Side-chain swaps in a minibinder against a Bacteroidota metalloprotease

The starting design is a 72-residue minibinder that rests a helix and two strands against a helix of its target, a metalloprotease from Bacteroidota.

Starting design: MLRRKDSPDENGSYKMRVETPDGSLELLVEILLEEGKPPKEKVTSKAETPKQQAFINFIVDNLKLIFGVKDE

Target: MKKHIFLSLFLLCVTYSLTFSQNGLFHRYTDSTLLVRDANVVRLKYQIRIAQKLGNILPKAKAILNTSPYLVYWDHELSTINLPLWAQVIEPQKAFFTELNKSKSKGEEMFGLFFNGFYIIHELGHGTDAYLTKKANRKYLDFYEGEYLANQIAIAYWQEAGYEKELQKCYQYALKFTKQLPNPVPKGEDPLKFFNTNYDELSKDPFKYGYYQFKQFVEIYENRKTLHLDDLLK

In silico complex, binder last:
């Protein structure tokens, strides 16, 4: 079991749109240098915010460009957020976004929202969880709860940071796809146990992994009014 | 993003401001970005403790690295 890498093989959702500014988090980047620079500014702002609560500066972190094969993940040994550039995404993965959305432009918009925006903090959340778990001398969360906490941290941070409009767009995509994606859980099985037992296999299937990730996102977002970042940092 | 003040522009500055409510730590970092020129920084800061100074140093060092600011 690999305790040092939280795989967030991520995909999904649908449809539309266009011209892009060269500097937009939550938008599809075309310039790798700008993506890495912006992601590291966000990473630094997150570290400053966490330090306000924890009194220490924190887990190491650095954002890097590393598109294939996982699109986005946290490397615990290197303390890196690995982020993708759309131009580098392989065609089967691009096809997933565009086919699900029945639109190239909406597939690209969804990619930007999640993979060049929301998931930057989601992956940092894995790093924060590992730090706090080790500092408190606790057992690590299982895979389901680890992903849930990472999504909670991300939604809490982004709304506090003033990205409610971008989160709402993410929510619309996530909600749509939780209705479209088939439930991967075999009849009679506990969904949490199934996820935890089959994490590696699920993380390789964008439809099944996406089902779980978007279902978590929807649940957390719909209860965001009581979600506060400081309560998650224990 | 983003923030009207947190995003660099073609010939402007990127600003980050960090303060404690009691005023014991204050930091303003500006990264000056001019086309055809190396990036430069301007730092105005106040720290009352060595821990606060280390925190400021961490932020400044990271911004210099992120934007490619060289010491010499």
């Amino acid at each position: 079991m690999k305790k040092h890498i939280f795989l967030s093989l991520f995909l999904l959702c649908v449809t539309y749109s266009l011209t892009f500014s060269q500097n937009g988090l939550f938008h599809r980047y075309t310039d790798s240098t700008l993506l890495v620079r912006d992601a590291n500014v966000v990473r630094l702002k997150y570290q400053i915010r966490i330090a306000q609560k924890l009194g220490n500066i924190l887990p190491k972190a650095k954002a890097i460009l590393n598109t294939s094969p996982y699109l986005v993940y946290w490397d615990h040994e290197l303390s890196t957020i690995n982020l993708p550039l759309w131009a580098q995404v392989i065609e089967p993965q691009k096809a997933f976004f565009t086919e699900l959305n029945k639109s190239k432009s909406k597939g690209e918009e969804m990619f930007g929202l999640f993979f060049n925006g929301f998931y930057i903090i989601h992956e940092l959340g894995h790093g924060t969880d590992a730090y706090l778990t080790k500092k408190a001398n606790r057992k690590y969360l299982d895979f389901y709860e680890g992903e849930y906490l990472a999504n909670q941290i991300a939604i809490a941070y982004w709304q506090e940071a003033g990205y409610e409009k971008e989160l709402q767009k993410c929510y619309q995509y996530a909600l749509k796809f939780t209705k479209q994606l088939p439930n991967p859980v075999p009849k009679g099985e506990d969904p949490l146990k199934f996820f935890n037992t089959n994490y590696d296999e699920l993380s390789k299937d964008p439809f099944k992994y996406g089902y779980y990730q978007f279902k978590q996102f929807v649940e957390i977002y719909e209860n965001r009014k009581t979600l506060h970042l400081d309560d998650l940092l224990k | 993003m983003l923030r009207r003040k947190d995003s660099p522009d073609e010939n402007g500055s990127y600003k980050m401001r960090v303060e404690t409510p009691d005023g014991s730590l204050e930091l303003l970092v500006e990264i000056l970005l001019e086309e055809g020129k190396p990036p430069k920084e301007k730092v105005t800061s106040k720290a009352e403790t060595p821990k606060q100074q280390a925190f400021i140093n961490f932020i400044v060092d990271n911004l210099k690295l992120i934007f490619g600011v060289k010491d010499e």

Along the binder's helix, F55, F58, I59, L63, I66 and F67 cover a largely nonpolar target surface that includes V41, L44, I48 and I57, while binder N62 hydrogen-bonds to target R43. The binder's second strand adds Y14, M16 and V18. On its first strand, D6 forms a salt bridge with target K45, and binder R3 lies near that same lysine.

All structures and binding outcomes here are computational estimates, and none has been measured. Each variant is made from the current lead, the best design so far, and compared with it. Swaps are always in the binder.

1. F67, on the binder's helix, lies against target R37 and V41. In which direction does F67→V shift affinity for the target? Sharply downward, by prediction, so the starting design stays. The variant cannot be placed on the target with confidence. Valine is still nonpolar, but it is probably too short to cover the surface that the ring reaches.

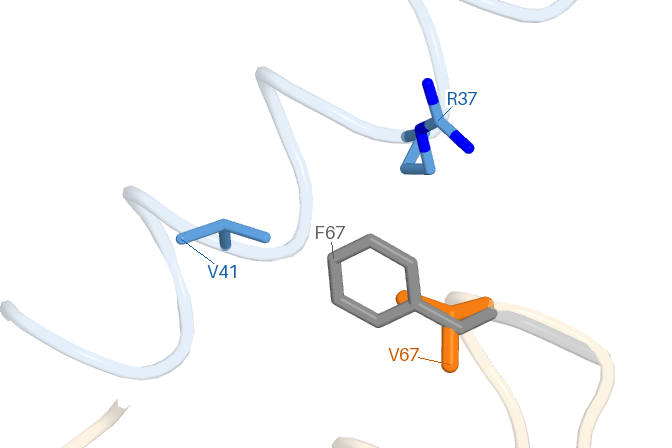
F67→V laid onto the earlier pose, with the old side chain in gray, the new one in orange, and target R37 and V41 in blue. In every panel, a dashed line is a polar contact in that particular model; the text goes by what most predictions agree on, which may be fewer bonds.

2. D6, on the first strand, touches target K45 and pairs with its charge. Does D6→N leave the target bound more firmly than the current lead does? No, it is predicted to be held about as firmly, and the swap is not kept. The binder shifts, and the neutral asparagine only grazes target F20 and L34. The salt bridge seems dispensable in this design.

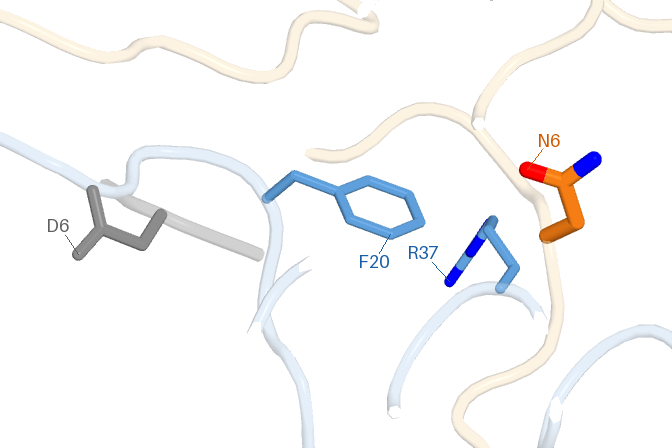
D6→N with target F20 and R37, the old binder laid onto the new pose.

3. L65 sits on the helix without a steady target contact. How does L65→E alter the way the binder recognises the target? Predicted recognition improves, and this variant becomes the current lead. The pose shifts, with the glutamate lightly touching target K62. An acid near a lysine plausibly supplies an attraction that leucine cannot, although the contact is slight in this model.

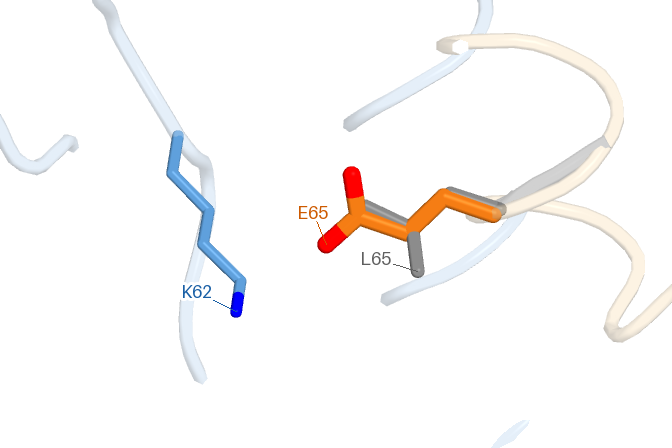
L65→E with target K62.

4. F55, on the helix, nestles against target I48, A51 and I57. Does F55→W push the binder's affinity up or down? Down, according to the prediction, so phenylalanine stays. Tryptophan keeps target I48 and A51 but trades I57 for Q52. As the pose moves, binder E19 and P21 also reach target Q52, binder M16 exchanges target I48 for L44, and binder K51 loses its hydrogen bond to the backbone of target G55. The larger ring may pry the binder away from the target loop that holds G55 and I57.

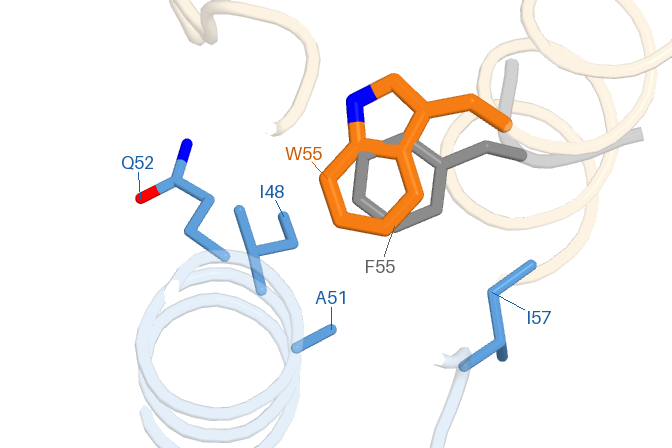
F55→W with target I48, A51, Q52 and I57.

5. L2 and P21 both lie in binder loops; the first brushes target L18, and the second has no lasting contact. Suppose L2→I and P21→S were present: would this be a poorer binder? No, it is expected to be about as good as before, and neither swap is carried forward. The pose changes, but neither new residue settles on the target, which may be why the pair matters little.

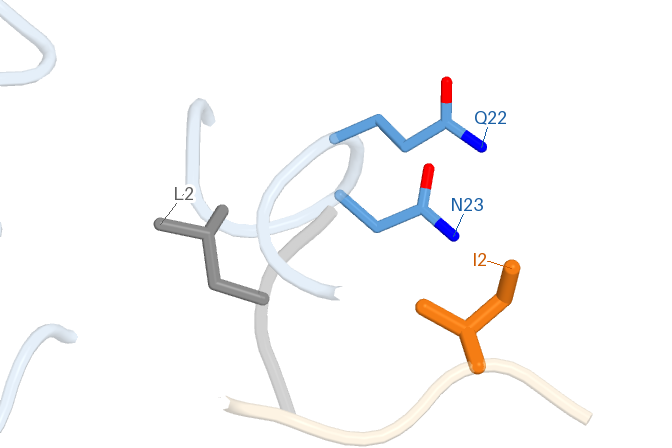
L2→I with target Q22 and N23, the old binder laid onto the new pose.

6. L2→I now comes with K70→E, replacing the leucine that skims target L18 and a loop lysine with no steady partner. Is this pair something you would regret ordering, binding-wise? Not really; predicted binding is about the same, and the current lead stands. Neither new residue makes a stable contact in the shifted pose. The reversed charge apparently finds nothing on the target to act on.

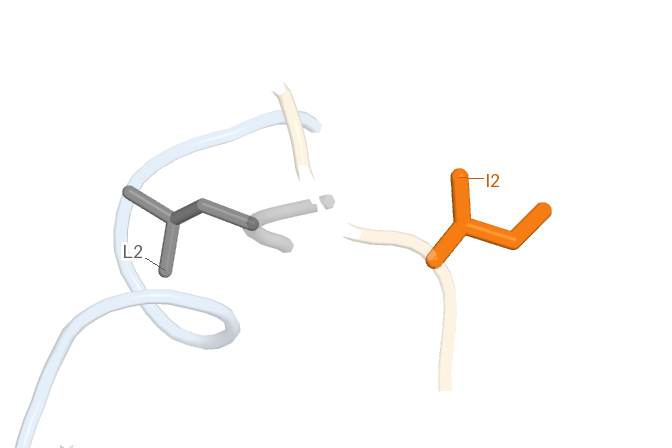
L2→I, the old binder laid onto the new pose, with no target residue near enough to draw.

7. In the current lead, R3 on the first strand makes only glancing contact with target T19. Which way does R3→V shift affinity? Upward; computed affinity rises, and the swap joins L65→E in the current lead. The binder moves, the valine just reaches target Q52, and binder M16 leaves target I48. These contacts do not explain the gain. Valine suits a strand, and removing a positive charge that began near target K45 may also help.

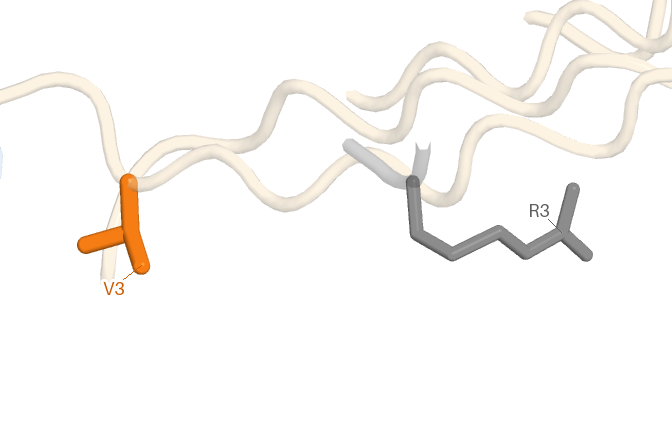
R3→V, the old binder laid onto the new pose, with no target residue near enough to draw.

8. F58, on the helix, rests on target L44, Q47 and I57. Is the target bound more firmly with F58→W than by the current lead? No, the modelled grip is much the same, and the swap is left behind. Despite a shift in pose, tryptophan meets the same target residues. There seems to be room for a larger ring here, but little to gain from it.

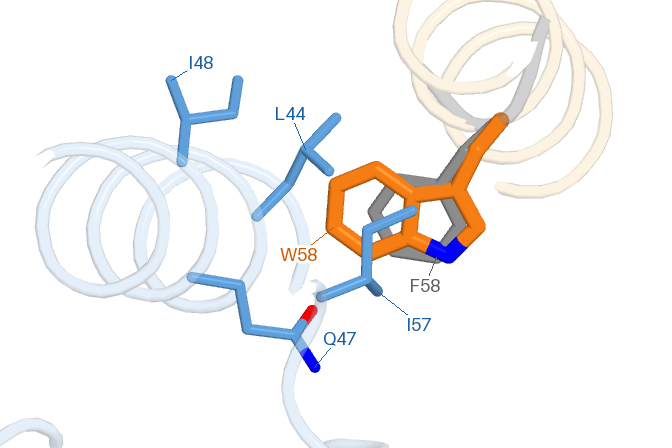
F58→W with target L44, Q47, I48 and I57, the old binder laid onto the new pose.

9. R4, on the first strand, has no steady contact, while Y14, on the second, leans on target V41. How do R4→K and Y14→M together alter recognition of the target? It is predicted to worsen, and both are dropped. Neither new side chain holds on to the target, though binder M1 reaches target Q52 in the altered pose. Losing the tyrosine's cover of target V41 is a plausible cause, but neither swap is tested alone.

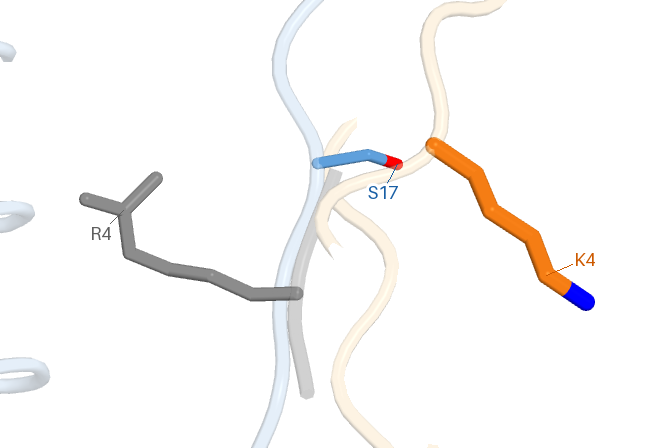
R4→K with target S17, the old binder laid onto the new pose.

10. D6 still forms its salt bridge with target K45 in the current lead. Would you expect D6→Q to push affinity up or down? The prediction is down, so aspartate remains. The binder shifts, its M16 regains target I48, and the glutamine scarcely meets target K45. Lost charge pairing may contribute, but it cannot be the whole story, since asparagine is tolerated in the starting design. Glutamine's extra length, or the swaps adopted since, could make the difference.

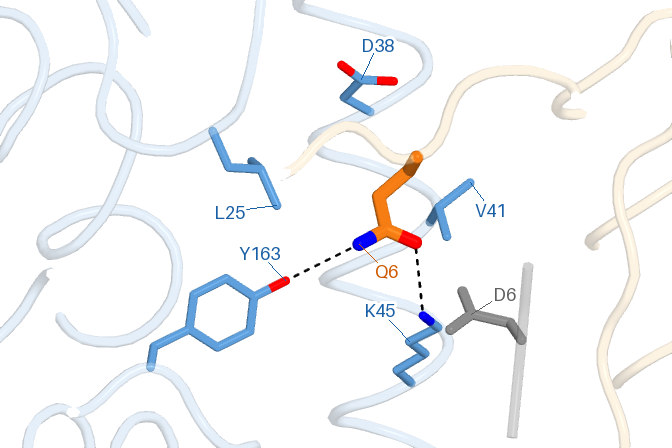
D6→Q with target L25, D38, V41, K45 and Y163, the old binder laid onto the new pose.

11. On the helix, A54 has no regular target partner, and F67 covers target R37 and V41. Suppose A54→L and F67→D were present: would the design become a poorer binder? Yes, it is predicted to be far poorer, and the current lead is unchanged. No reliable bound arrangement emerges. A short, charged aspartate would suit target V41 badly, even with target R37 nearby. That reading fits the F67→V result, though A54→L may share the blame.

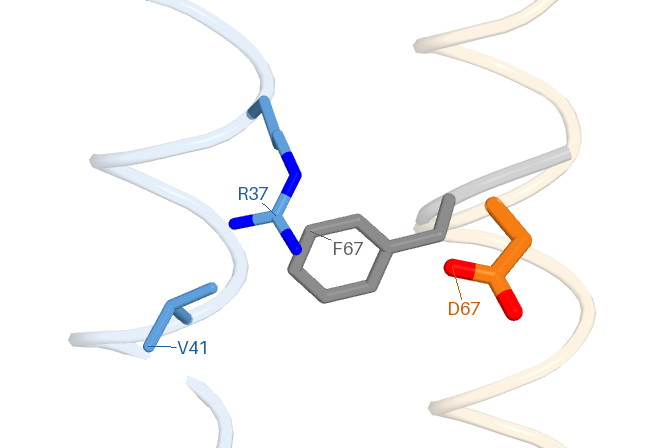
F67→D with target R37 and V41.

12. D6→S replaces the acid paired with target K45, and F67→H changes the ring lying on target R37 and V41. Would you regret ordering this variant for its binding? Probably; computed binding gets far worse, and neither swap is kept. The pose is too uncertain for contacts to be read. Histidine is smaller and more polar than phenylalanine and may cover this patch poorly, but its effect cannot be separated from that of the serine.

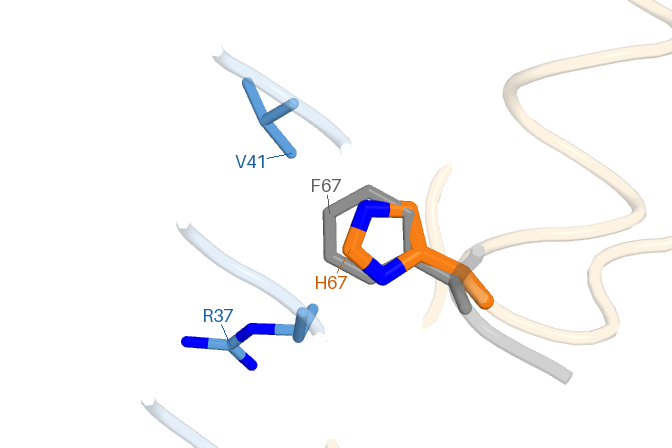
F67→H with target R37 and V41.

13. I66, on the helix, fits among target R37, N40, V41 and L44. In which direction does I66→L move affinity? Downward; modelled affinity drops, and isoleucine stays. Leucine keeps target N40 and V41 but loses R37 and L44, while binder V18 meets target I48 as the pose shifts. The two side chains are equal in size and branch at different points, so this site appears to select for shape as well as nonpolar character.

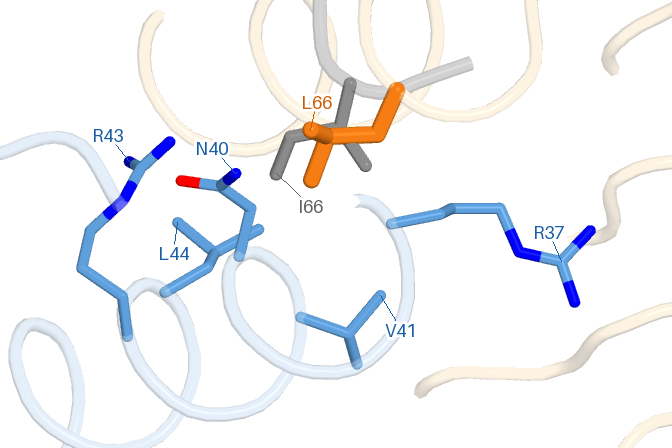
I66→L with target R37, N40, V41, R43 and L44.

14. R4 and P8 both lie on the first strand, and neither engages the target steadily. Do R4→L and P8→L leave the target bound more firmly than the current lead does? Yes, more firmly by prediction, and both enter the current lead. In the new pose, binder L4 presses against target K45 and I48, binder L8 brushes target R37, and binder M16 returns to target I48. Leucine can lie along a lysine's carbon chain without the repulsion an arginine would bring. The contacts point toward position 4, but no variant separates the two swaps.

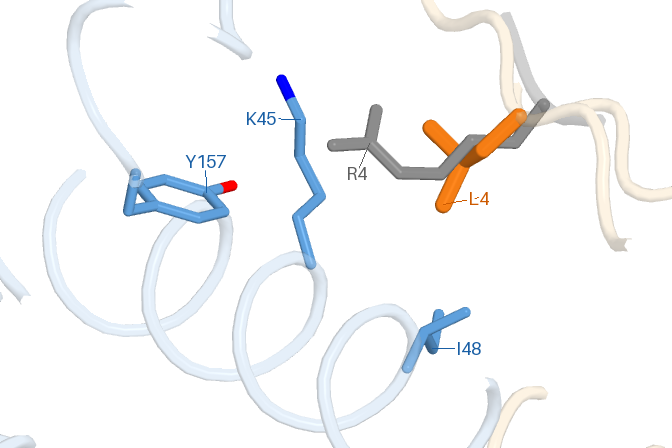
R4→L with target K45, I48 and Y157.

15. F67 continues to sit against target R37 and V41. How does F67→W change the way the binder recognises the target? Predicted recognition is essentially unchanged, and phenylalanine is retained. Tryptophan keeps both contacts. Elsewhere, binder K51 reaches target N56, binder F55 and F58 reach target L58, and binder F58 leaves target I57. Either large aromatic ring seems able to cover the valine and the nonpolar stem of the arginine.

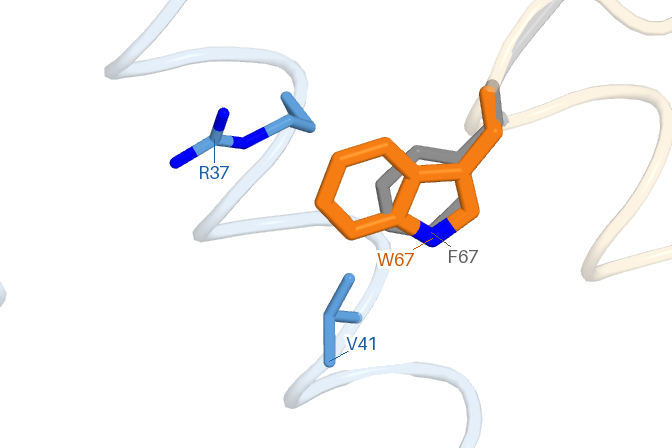
F67→W with target R37 and V41.

16. F58 lies against target L44, Q47 and I57 in the current lead. Does F58→D push affinity up or down? In neither direction, the prediction suggests, and the swap is not adopted. Aspartate gives up those contacts and touches target L58, while binder F55 gains target N56 and L58 and loses I48. This rearrangement may compensate, or the ring may simply contribute less than its contacts imply.

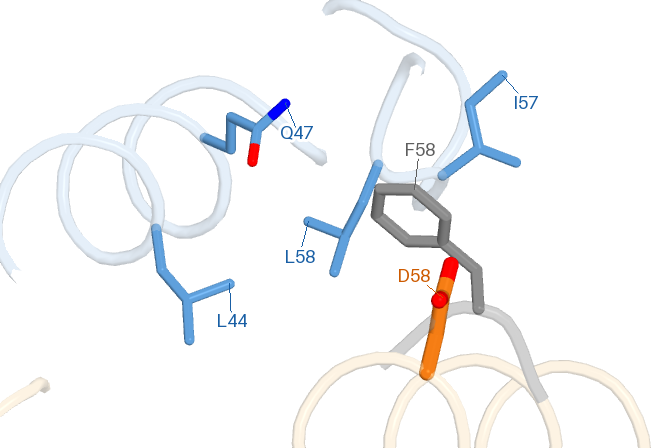
F58→D with target L44, Q47, I57 and L58.

The best design overall is variant 14, which carries R3→V, R4→L, P8→L and L65→E. It is predicted to bind far better than the starting design, and its interface is modelled with confidence, including a salt bridge between binder E65 and target K62.

Final design: MLVLKDSLDENGSYKMRVETPDGSLELLVEILLEEGKPPKEKVTSKAETPKQQAFINFIVDNLKEIFGVKDE

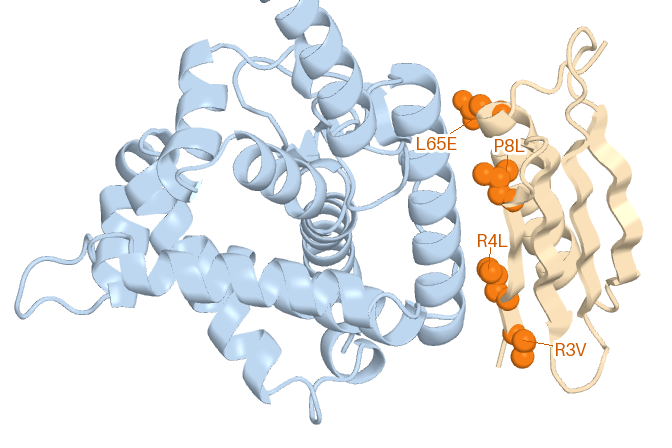
The whole final complex, with the target in pale blue, the binder in pale orange, and the side chains that differ from the start as orange spheres.

Against this target, the predictions favor well-fitted nonpolar side chains along the target helix from R37 to A51. On the binder's helix, that means a large aromatic ring at 67, isoleucine rather than leucine at 66, and phenylalanine rather than tryptophan at 55. Binder I59, N62 and L63 also line the interface but are never varied, while position 58 accepts both tryptophan and aspartate.

Around that core, the predictions favor side chains that suit the target's lysines. These are glutamate at binder position 65, facing target K62, and a less positive, more nonpolar first strand, with valine at 3 and the leucines at 4 and 8 taken together. Binder D6, opposite target K45, and binder Y14, on target V41, are reasonable to keep, although the evidence for each is less clear. Glutamine at 6 is disfavored. The change most worth avoiding is a small or polar residue at binder position 67, since every variant carrying one is predicted to bind far worse.